The target is an FCD domain-containing protein from Bradyrhizobium.

Target sequence: MQIGNGKPPKVCQGLEALAGERISDAGIGEIAAAHDDMVRHYRKGDLIQYYRGNRAIHEAIVVAAENPALTGLYASVTARIRRARYVTPMTPQRWAFAVKEHEAILNALQRRDGAGLSHILRAHLRHKREEVLQAGFAETEGSDLALRIA

Starting minibinder sequence: MSFKDLSLEQKAYVLRARAYLRARRLARREARKNGLSDDAERILVDMMGSQPANGDGFFSERDLQ

Modelled complex:
């Protein structure tokens, strides 16, 4: 099987796609409600409550993938890094874009478009990582530069 | 300007970014140690990066001192 040759196989590629196909109607409803709440907090500029909604949405998607090894390891890792973790930072521009990404996620779930959901979630993670790496650029030699990234 | 010269809000931003990167590194290492697929590793790393710090995600003033 060829990987990265620009022509993906026709099979469902991962756990996120399976979750998009398997999630219950009740699960979609819960995510839709969490999305509405998250958008409300975005409009108020409330990053902490925004991230609580964001977490609820992503956790519901992962649970729908029905992978006990993943969920078990999540619990174990979470217990080990408690208190050391902080809410992921965002610029205003990135925040607005993330809201649009979450709208696309909800639409893909409502259509049960597993392949589309997987692609959107992969892009979302990539964008978040890129934003944080830009913010963390100053952690090496020039820690003074960390705040000029914004 | 160094970290010590930053406002409390600026310090919180920097600490959040650093904590996110540490959480991602730990999640990736544990996934590989436990033989998760690349797809499951990616999902675990994403979940860890979305978690609030400090219990329910409130960043205490003590963490900024």
């Amino acid at each position: 099987m060829q990987i990265g040759n620009g022509k993906p196989p026709k099979v469902c590629q991962g756990l996120e796609a399976l979750a998009g196909e398997r999630i219950s109607d009740a699960g979609i409803g819960e995510i839709a409600a969490a999305h509405d709440d998250m958008v409300r907090h975005y409009r108020k500029g409330d990053l902490i409550q925004y991230y609580r909604g964001n977490r609820a949405i992503h956790e519901a998607i992962v649970v729908a993938a029905e992978n006990p090894a993943l969920t078990g390891l999540y619990a174990s890792v979470t217990a080990r890094i408690r208190r050391a973790r902080y809410v992921t930072p965002m610029t205003p521009q990135r925040w607005a874009f993330a809201v649009k990404e979450h709208e696309a996620i909800l639409n893909a779930l409502q259509r049960r478009d597993g392949a589309g959901l997987s692609h959107i979630l992969r892009a979302h993670l990539r964008h978040k990582r890129e934003e944080v790496l830009q913010a963390g650029f100053a952690e090496t030699e020039g820690s003074d530069l960390a705040l000029r990234i914004a | 300007m160094s970290f010590k010269d930053l406002s409390l809000e600026q310090k919180a931003y920097v600490l959040r970014a650093r904590a996110y990167l540490r959480a991602r590194r730990l999640a990736r290492r544990e996934a590989r140690k436990n033989g998760l697929s690349d797809d499951a590793e990616r999902i675990l790393v994403d979940m860890m990066g979305s978690q609030p710090a400090n219990g329910d995600g409130f960043f205490s003033e003590r963490d900024l001192q």

All structures here are computed, and every statement about binding is a prediction drawn from a modeled interface, with nothing measured.

Trial 1 makes the change I43M in the binder's second helix, which is predicted to strengthen binding greatly. The starting design has no reliable placement on the target, whereas Met43 settles against the target's Leu15, Glu16, Ile61, Val62, Ala65 and Leu70. Isoleucine is also hydrophobic, so the difference probably lies in shape: its branch next to the backbone may fit this largely nonpolar patch poorly. This variant becomes the baseline.

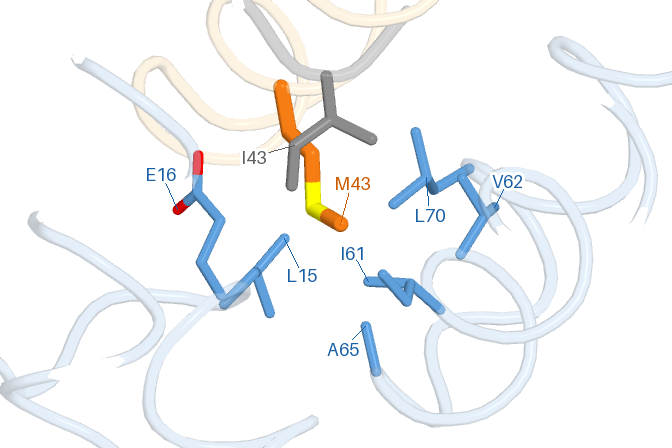
I43M is shown with the old side chain in gray, the new one in orange, and target residues Leu15, Glu16, Ile61, Val62, Ala65 and Leu70 in blue. Dashes in these pictures mark polar contacts in a single prediction; the description keeps to bonds found in a majority of the models.

Trial 2 combines A12L, Y13N and A19G in the first helix, and together they are predicted to strengthen binding. Leu12 rests on the target's Tyr86, as alanine did. Tyr13 lay across a patch including the target's Leu133, Ala135 and Phe137, with a hydrogen bond to the Leu133 backbone; the smaller Asn13 keeps Ala135 and hydrogen-bonds to Glu139. Position 19 makes no lasting contact either way. The binder also shifts, and its Gln10 bonds to Glu139. No single change can take the credit, and all three carry forward.

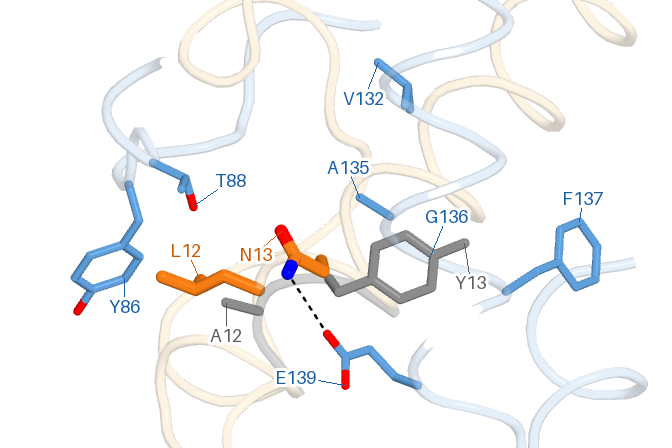
Y13N and A12L are shown with target residues including Tyr86, Ala135, Phe137 and Glu139.

In trial 3, V14W, D39Y and D56I are predicted to weaken binding sharply. Trp14, in the first helix, gives up valine's contact with the target's Glu139 and reaches Thr140, Leu145 and Arg148. Tyr39, in the second helix, loses aspartate's hydrogen bond to the backbone of the target's Leu15, while loop position 56 only grazes the target either way. The salt bridge from the binder's Arg42 to the target's Glu16 also disappears. Lost polar contacts may outweigh the added packing, and the baseline stays.

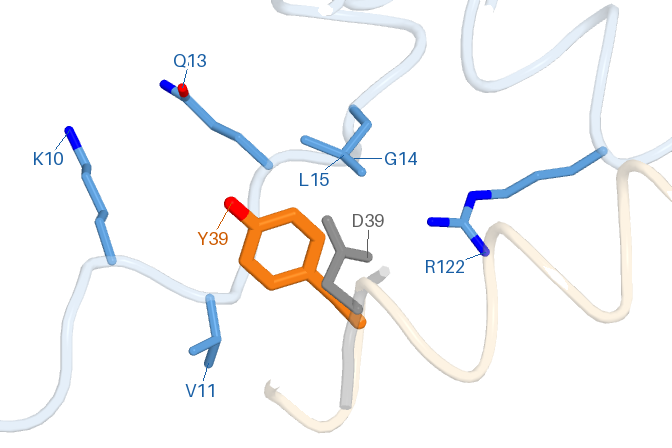
D39Y is shown near target residues including Gly14, Leu15 and Arg122.

Trial 4 tries D39H, M48Y and F59R, and predicted binding is much weaker. In the baseline, Asp39 bonds to the target's Leu15 backbone, Met48 in the second helix lies against the target's Tyr74 and Val77, and loop residue Phe59 meets the target's Tyr86. The variant cannot be placed with confidence, so there are no new contacts to show which change does the harm. It is set aside.

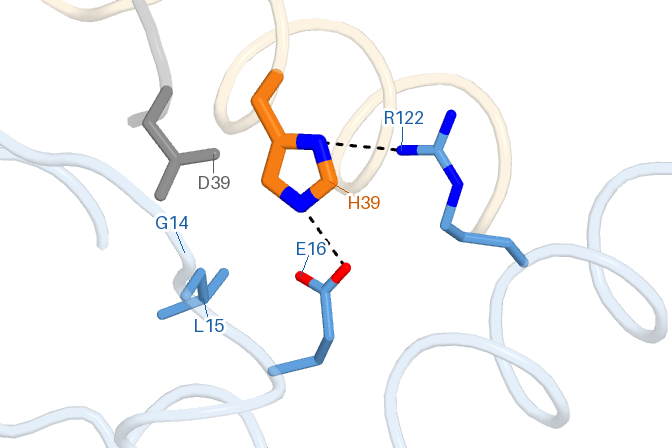
D39H is shown with the target's Gly14, Leu15, Glu16 and Arg122.

Trial 5 brings together E9S, V14S and M43K, a set predicted to weaken binding severely. No dependable pose remains. In the first helix, Glu9 had no steady partner, while Val14 touched the target's Glu139 and Ile149. Lysine at position 43 is a plausible culprit, since it would bring a charge among the target's Leu15, Val62 and Leu70, but it is not tested alone. None of the changes is kept.

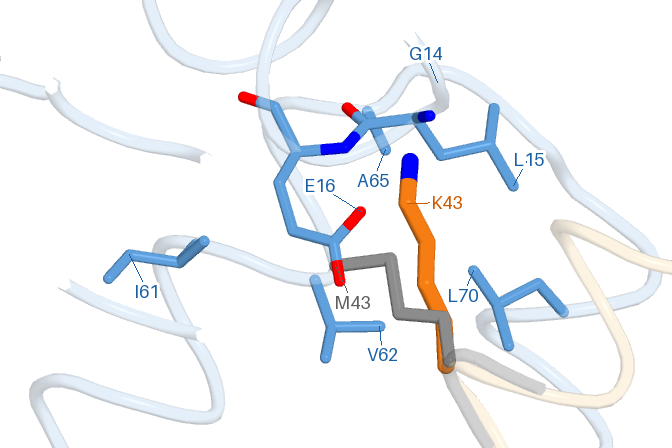
M43K, with the variant laid onto the earlier pose, is shown among target residues including Leu15, Glu16, Val62 and Leu70.

Trial 6 groups M43K with D46V and N54M, all in the second helix, and is predicted to weaken binding greatly. Asp46 only brushed the target's Leu125, and Asn54 leaned on its Val87. Both variants containing Lys43 lack a credible pose, which adds to the suspicion that the patch rejects charge without proving it. The baseline holds.

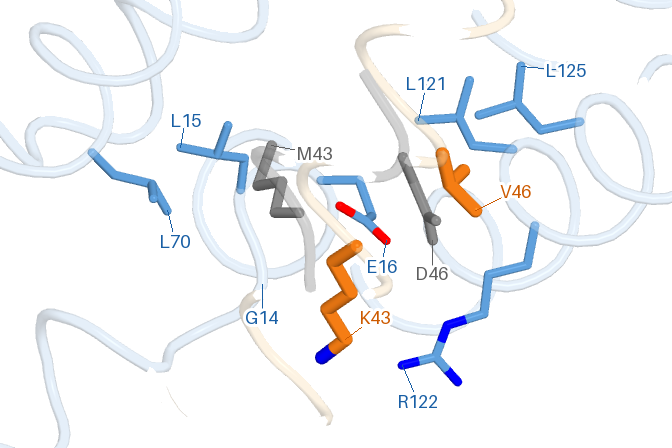
M43K and D46V are shown with target residues including Leu15, Leu70, Arg122 and Leu125.

Trial 7 makes the single loop change F59E, which leaves predicted binding about the same. Glu59 gives up phenylalanine's packing against the target's Tyr86, and the binder's neighboring Phe58 takes it over. That substitution of one ring for another may explain the tolerance. The change is not adopted.

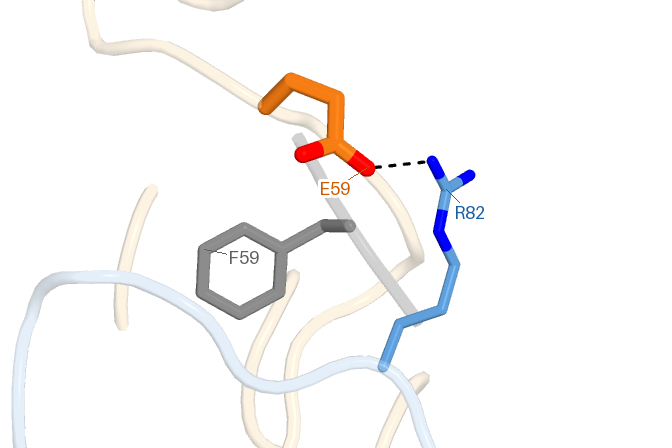
F59E is shown near the target's Arg82, with the old binder laid onto the new pose.

Trial 8 applies N34D, D39L and R42P, and a large weakening of binding is predicted. Asn34, in the first helix, touched the target's Leu73, Asp39 bonded to its Leu15 backbone, and Arg42 paired with its Glu16. Leucine and proline cannot make those polar side-chain contacts, and proline may also distort the second helix. With no trustworthy pose these causes cannot be separated, and the variant is dropped.

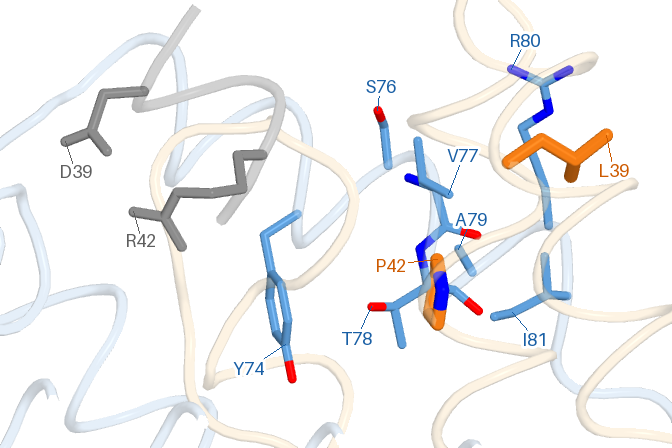
D39L and R42P, with the variant laid onto the earlier pose, are shown with target residues including Tyr74, Val77 and Arg80.

Trial 9 tests E9S alone, with essentially no effect on predicted binding. Neither side chain engages the target steadily, and the baseline is retained. This suggests that the loss in trial 5 comes from V14S, M43K or both.

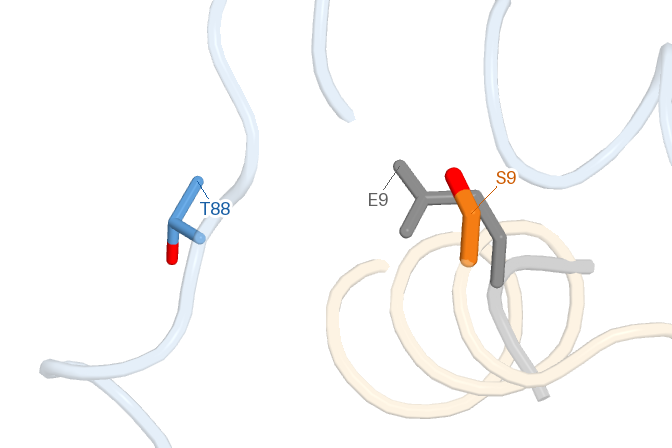
E9S is shown with the target's Thr88.

In trial 10, the first-helix change A27D is predicted to weaken binding drastically. Ala27 only just reaches the target's Val77, yet with aspartate the binder has no reliable placement. A larger, charged group probably cannot be accommodated beside this nonpolar surface, so a light contact need not mean a free position. Ala27 stays.

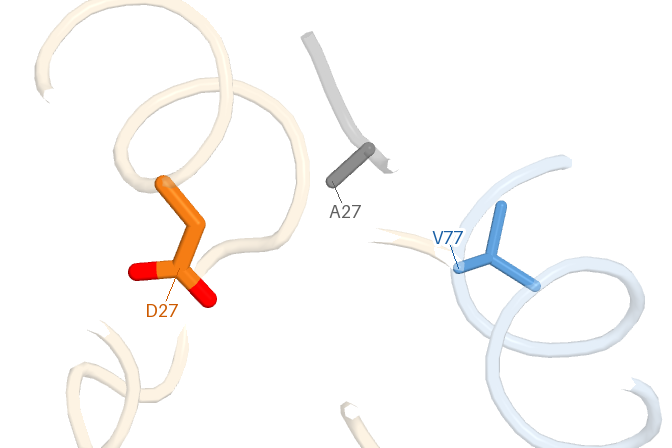
A27D is shown beside the target's Val77, with the variant laid onto the earlier pose.

Trial 11 introduces P52A in the second helix and is predicted to strengthen binding. Pro52 lay against the target's Tyr51, whereas Ala52 has no lasting contact, so the benefit seems indirect. The binder's adjacent Gln51 now meets the target's Arg55 and hydrogen-bonds to Thr78, while some first-helix contacts rearrange. Removing proline's backbone constraint may let this stretch sit better. The variant becomes the baseline.

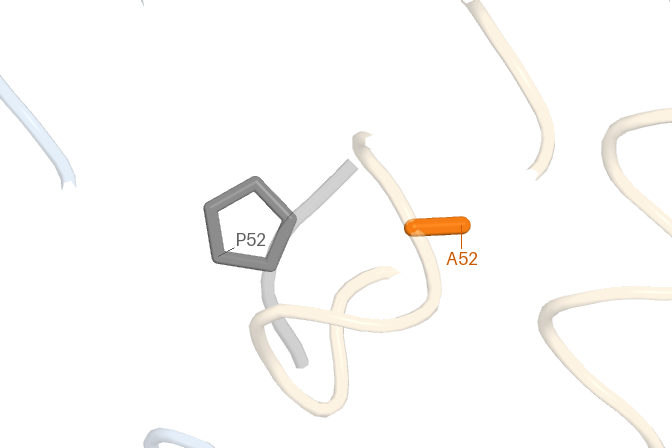
P52A is shown with the old binder laid onto the new pose and no target residue close enough to draw.

With M43L in trial 12, predicted binding is about unchanged. Leu43 keeps the target's Leu15 and Glu16 but loses Val62 and Leu70, while the binder's Met48 picks up the target's Ile81. Leucine and methionine are both nonpolar and unbranched next to the backbone, which may matter more than reach. The baseline keeps Met43.

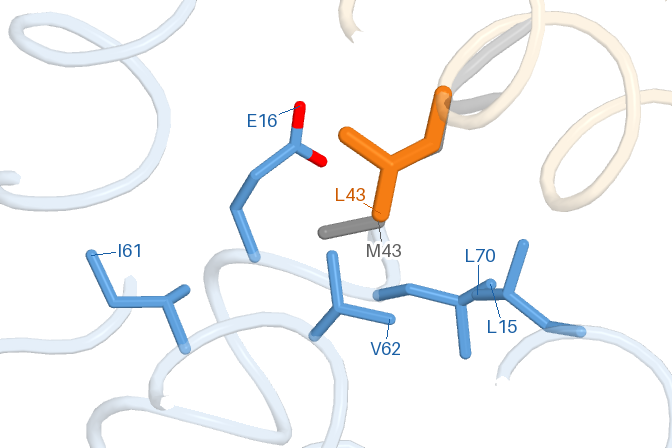
M43L is shown with the target's Leu15, Glu16, Ile61, Val62 and Leu70.

Trial 13 combines R28Y, D46I and G55I, which are predicted to weaken binding. Tyr28, in the first helix, loses arginine's faint contact with the target's Ala150, and Ile46 gains packing against the target's Leu121 and Arg122. In the loop, Ile55 trades glycine's backbone hydrogen bond to the target's Thr88 for contact with Ile81. The binder shifts, and Asp39 loses its bond to the target's Leu15. Extra nonpolar contact seems not to repay the lost hydrogen bonds, and the set is discarded.

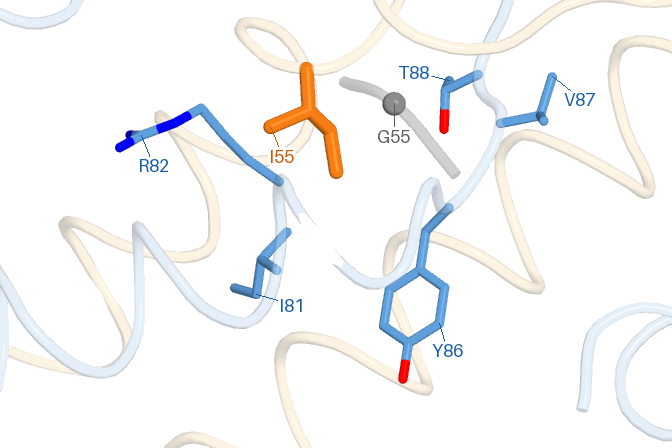
G55I is shown with the target's Ile81, Arg82, Tyr86, Val87 and Thr88.

Trial 14, N34L, is predicted neither to strengthen nor to weaken binding appreciably. Both side chains rest on the target's Leu73, so a more hydrophobic partner for it apparently adds little. Asn34 remains.

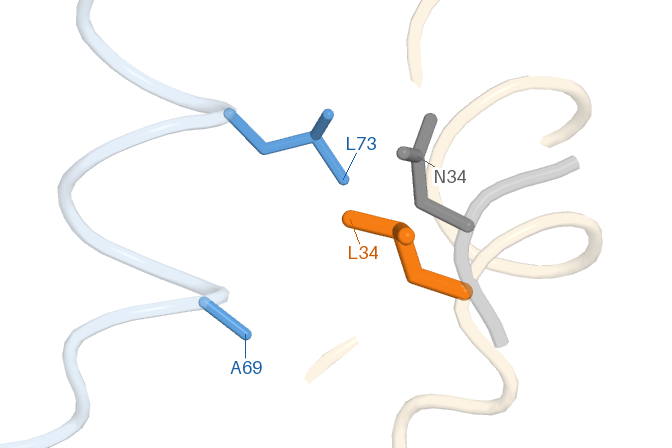
N34L is shown beside the target's Ala69 and Leu73.

Trial 15 tries F59V, and predicted binding holds roughly level. Val59 sits against the target's Tyr86, which Phe59 only skims in the current baseline. Elsewhere, the binder's Gln10 and Asn13 lose their hydrogen bonds to the target's Glu139, while its Phe3 and Val14 gain packing. These effects may cancel, and the change is not carried forward.

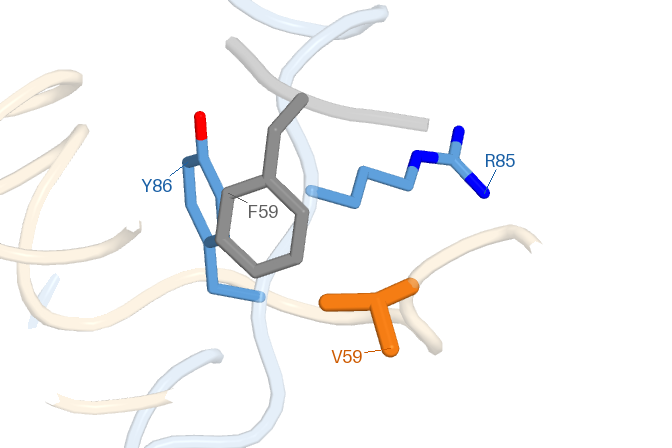
F59V is shown with the target's Arg85 and Tyr86, with the old binder laid onto the new pose.

In trial 16, A40S in the second helix makes little difference to predicted binding. Ala40 lightly touched the target's Leu15, Asn67 and Leu70, and Ser40 hydrogen-bonds to Asn67. The bond may merely replace one to water. The baseline stands.

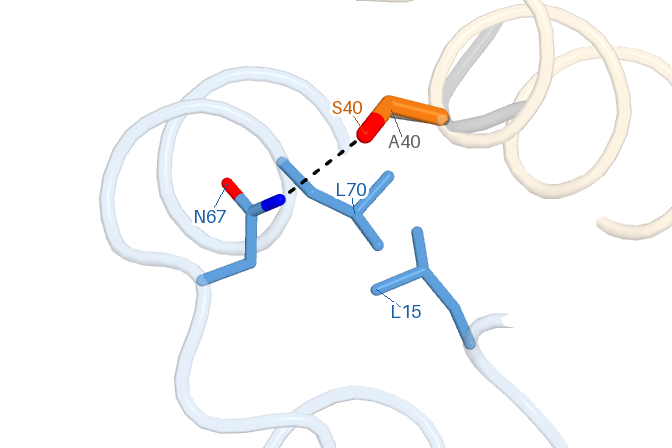
A40S is shown with the target's Leu15, Asn67 and Leu70.

Trial 17 makes the change M48L, and binding is predicted to stay much the same. Leu48 preserves methionine's contacts with the target's Tyr74 and Val77 and adds Thr78, while the binder's Met47 loses the target's Leu121. Either aliphatic side chain seems to suit this surface, and Met48 is kept.

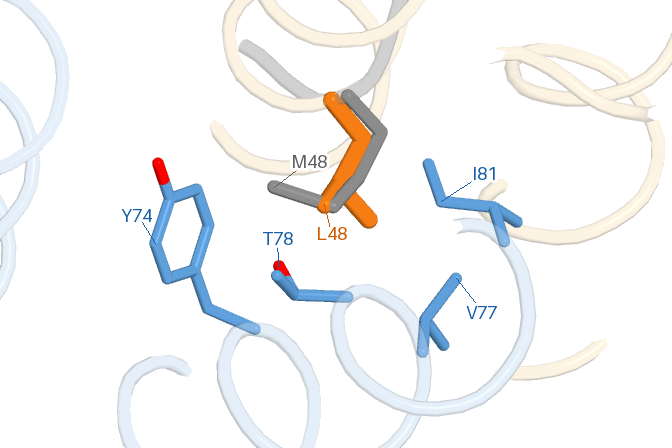
M48L is shown with the target's Tyr74, Val77, Thr78 and Ile81.

The best design overall is the variant from trial 11, which carries A12L, Y13N, A19G, I43M and P52A and is predicted to bind far more strongly than the start.

Final sequence: MSFKDLSLEQKLNVLRARGYLRARRLARREARKNGLSDDAERMLVDMMGSQAANGDGFFSERDLQ

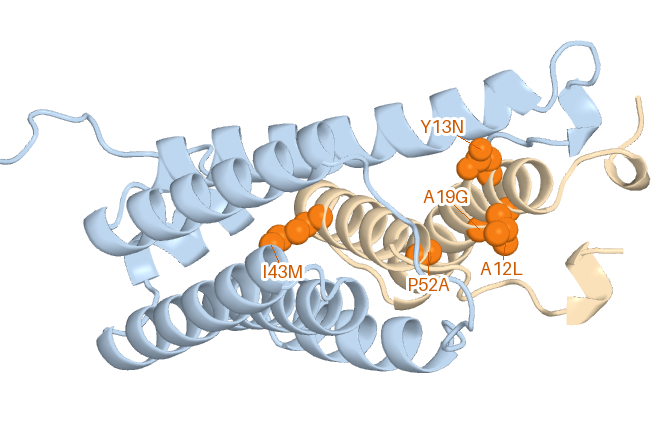
The whole final complex is shown with the target in pale blue, the binder in pale orange, and side chains that differ from the start as orange spheres.

The predictions favor a nonpolar face on the binder's second helix, where Met43, Leu44, Met47 and Met48 cover the target's Leu15, Val62, Leu70, Tyr74 and Val77. Position 43 has the clearest evidence: methionine does far better than isoleucine, and leucine about matches it. Position 48 also accepts methionine or leucine, and alanine is favored over proline at 52.

Polar contacts surround this face. The binder's Asp39 bonds to the target's Leu15 backbone and pairs with Arg122, its Arg42 pairs with the target's Glu16, and its backbone at positions 53 to 55 bonds to the target's Thr88. Variants that alter these residues fare worse, though always with other changes present. On the first helix, Tyr20 and Leu21 cover the target's Leu133 but are untested, while the hydrogen bonds from Gln10 and Asn13 to the target's Glu139 appear replaceable.

Binder positions 9, 34, 40 and 59 tolerate the single changes tried, without gain. The predictions favor keeping alanine over aspartate at 27 and, less certainly, avoiding lysine at 43, proline at 42, and bulky side chains that add packing at the expense of hydrogen bonds around positions 39 and 55.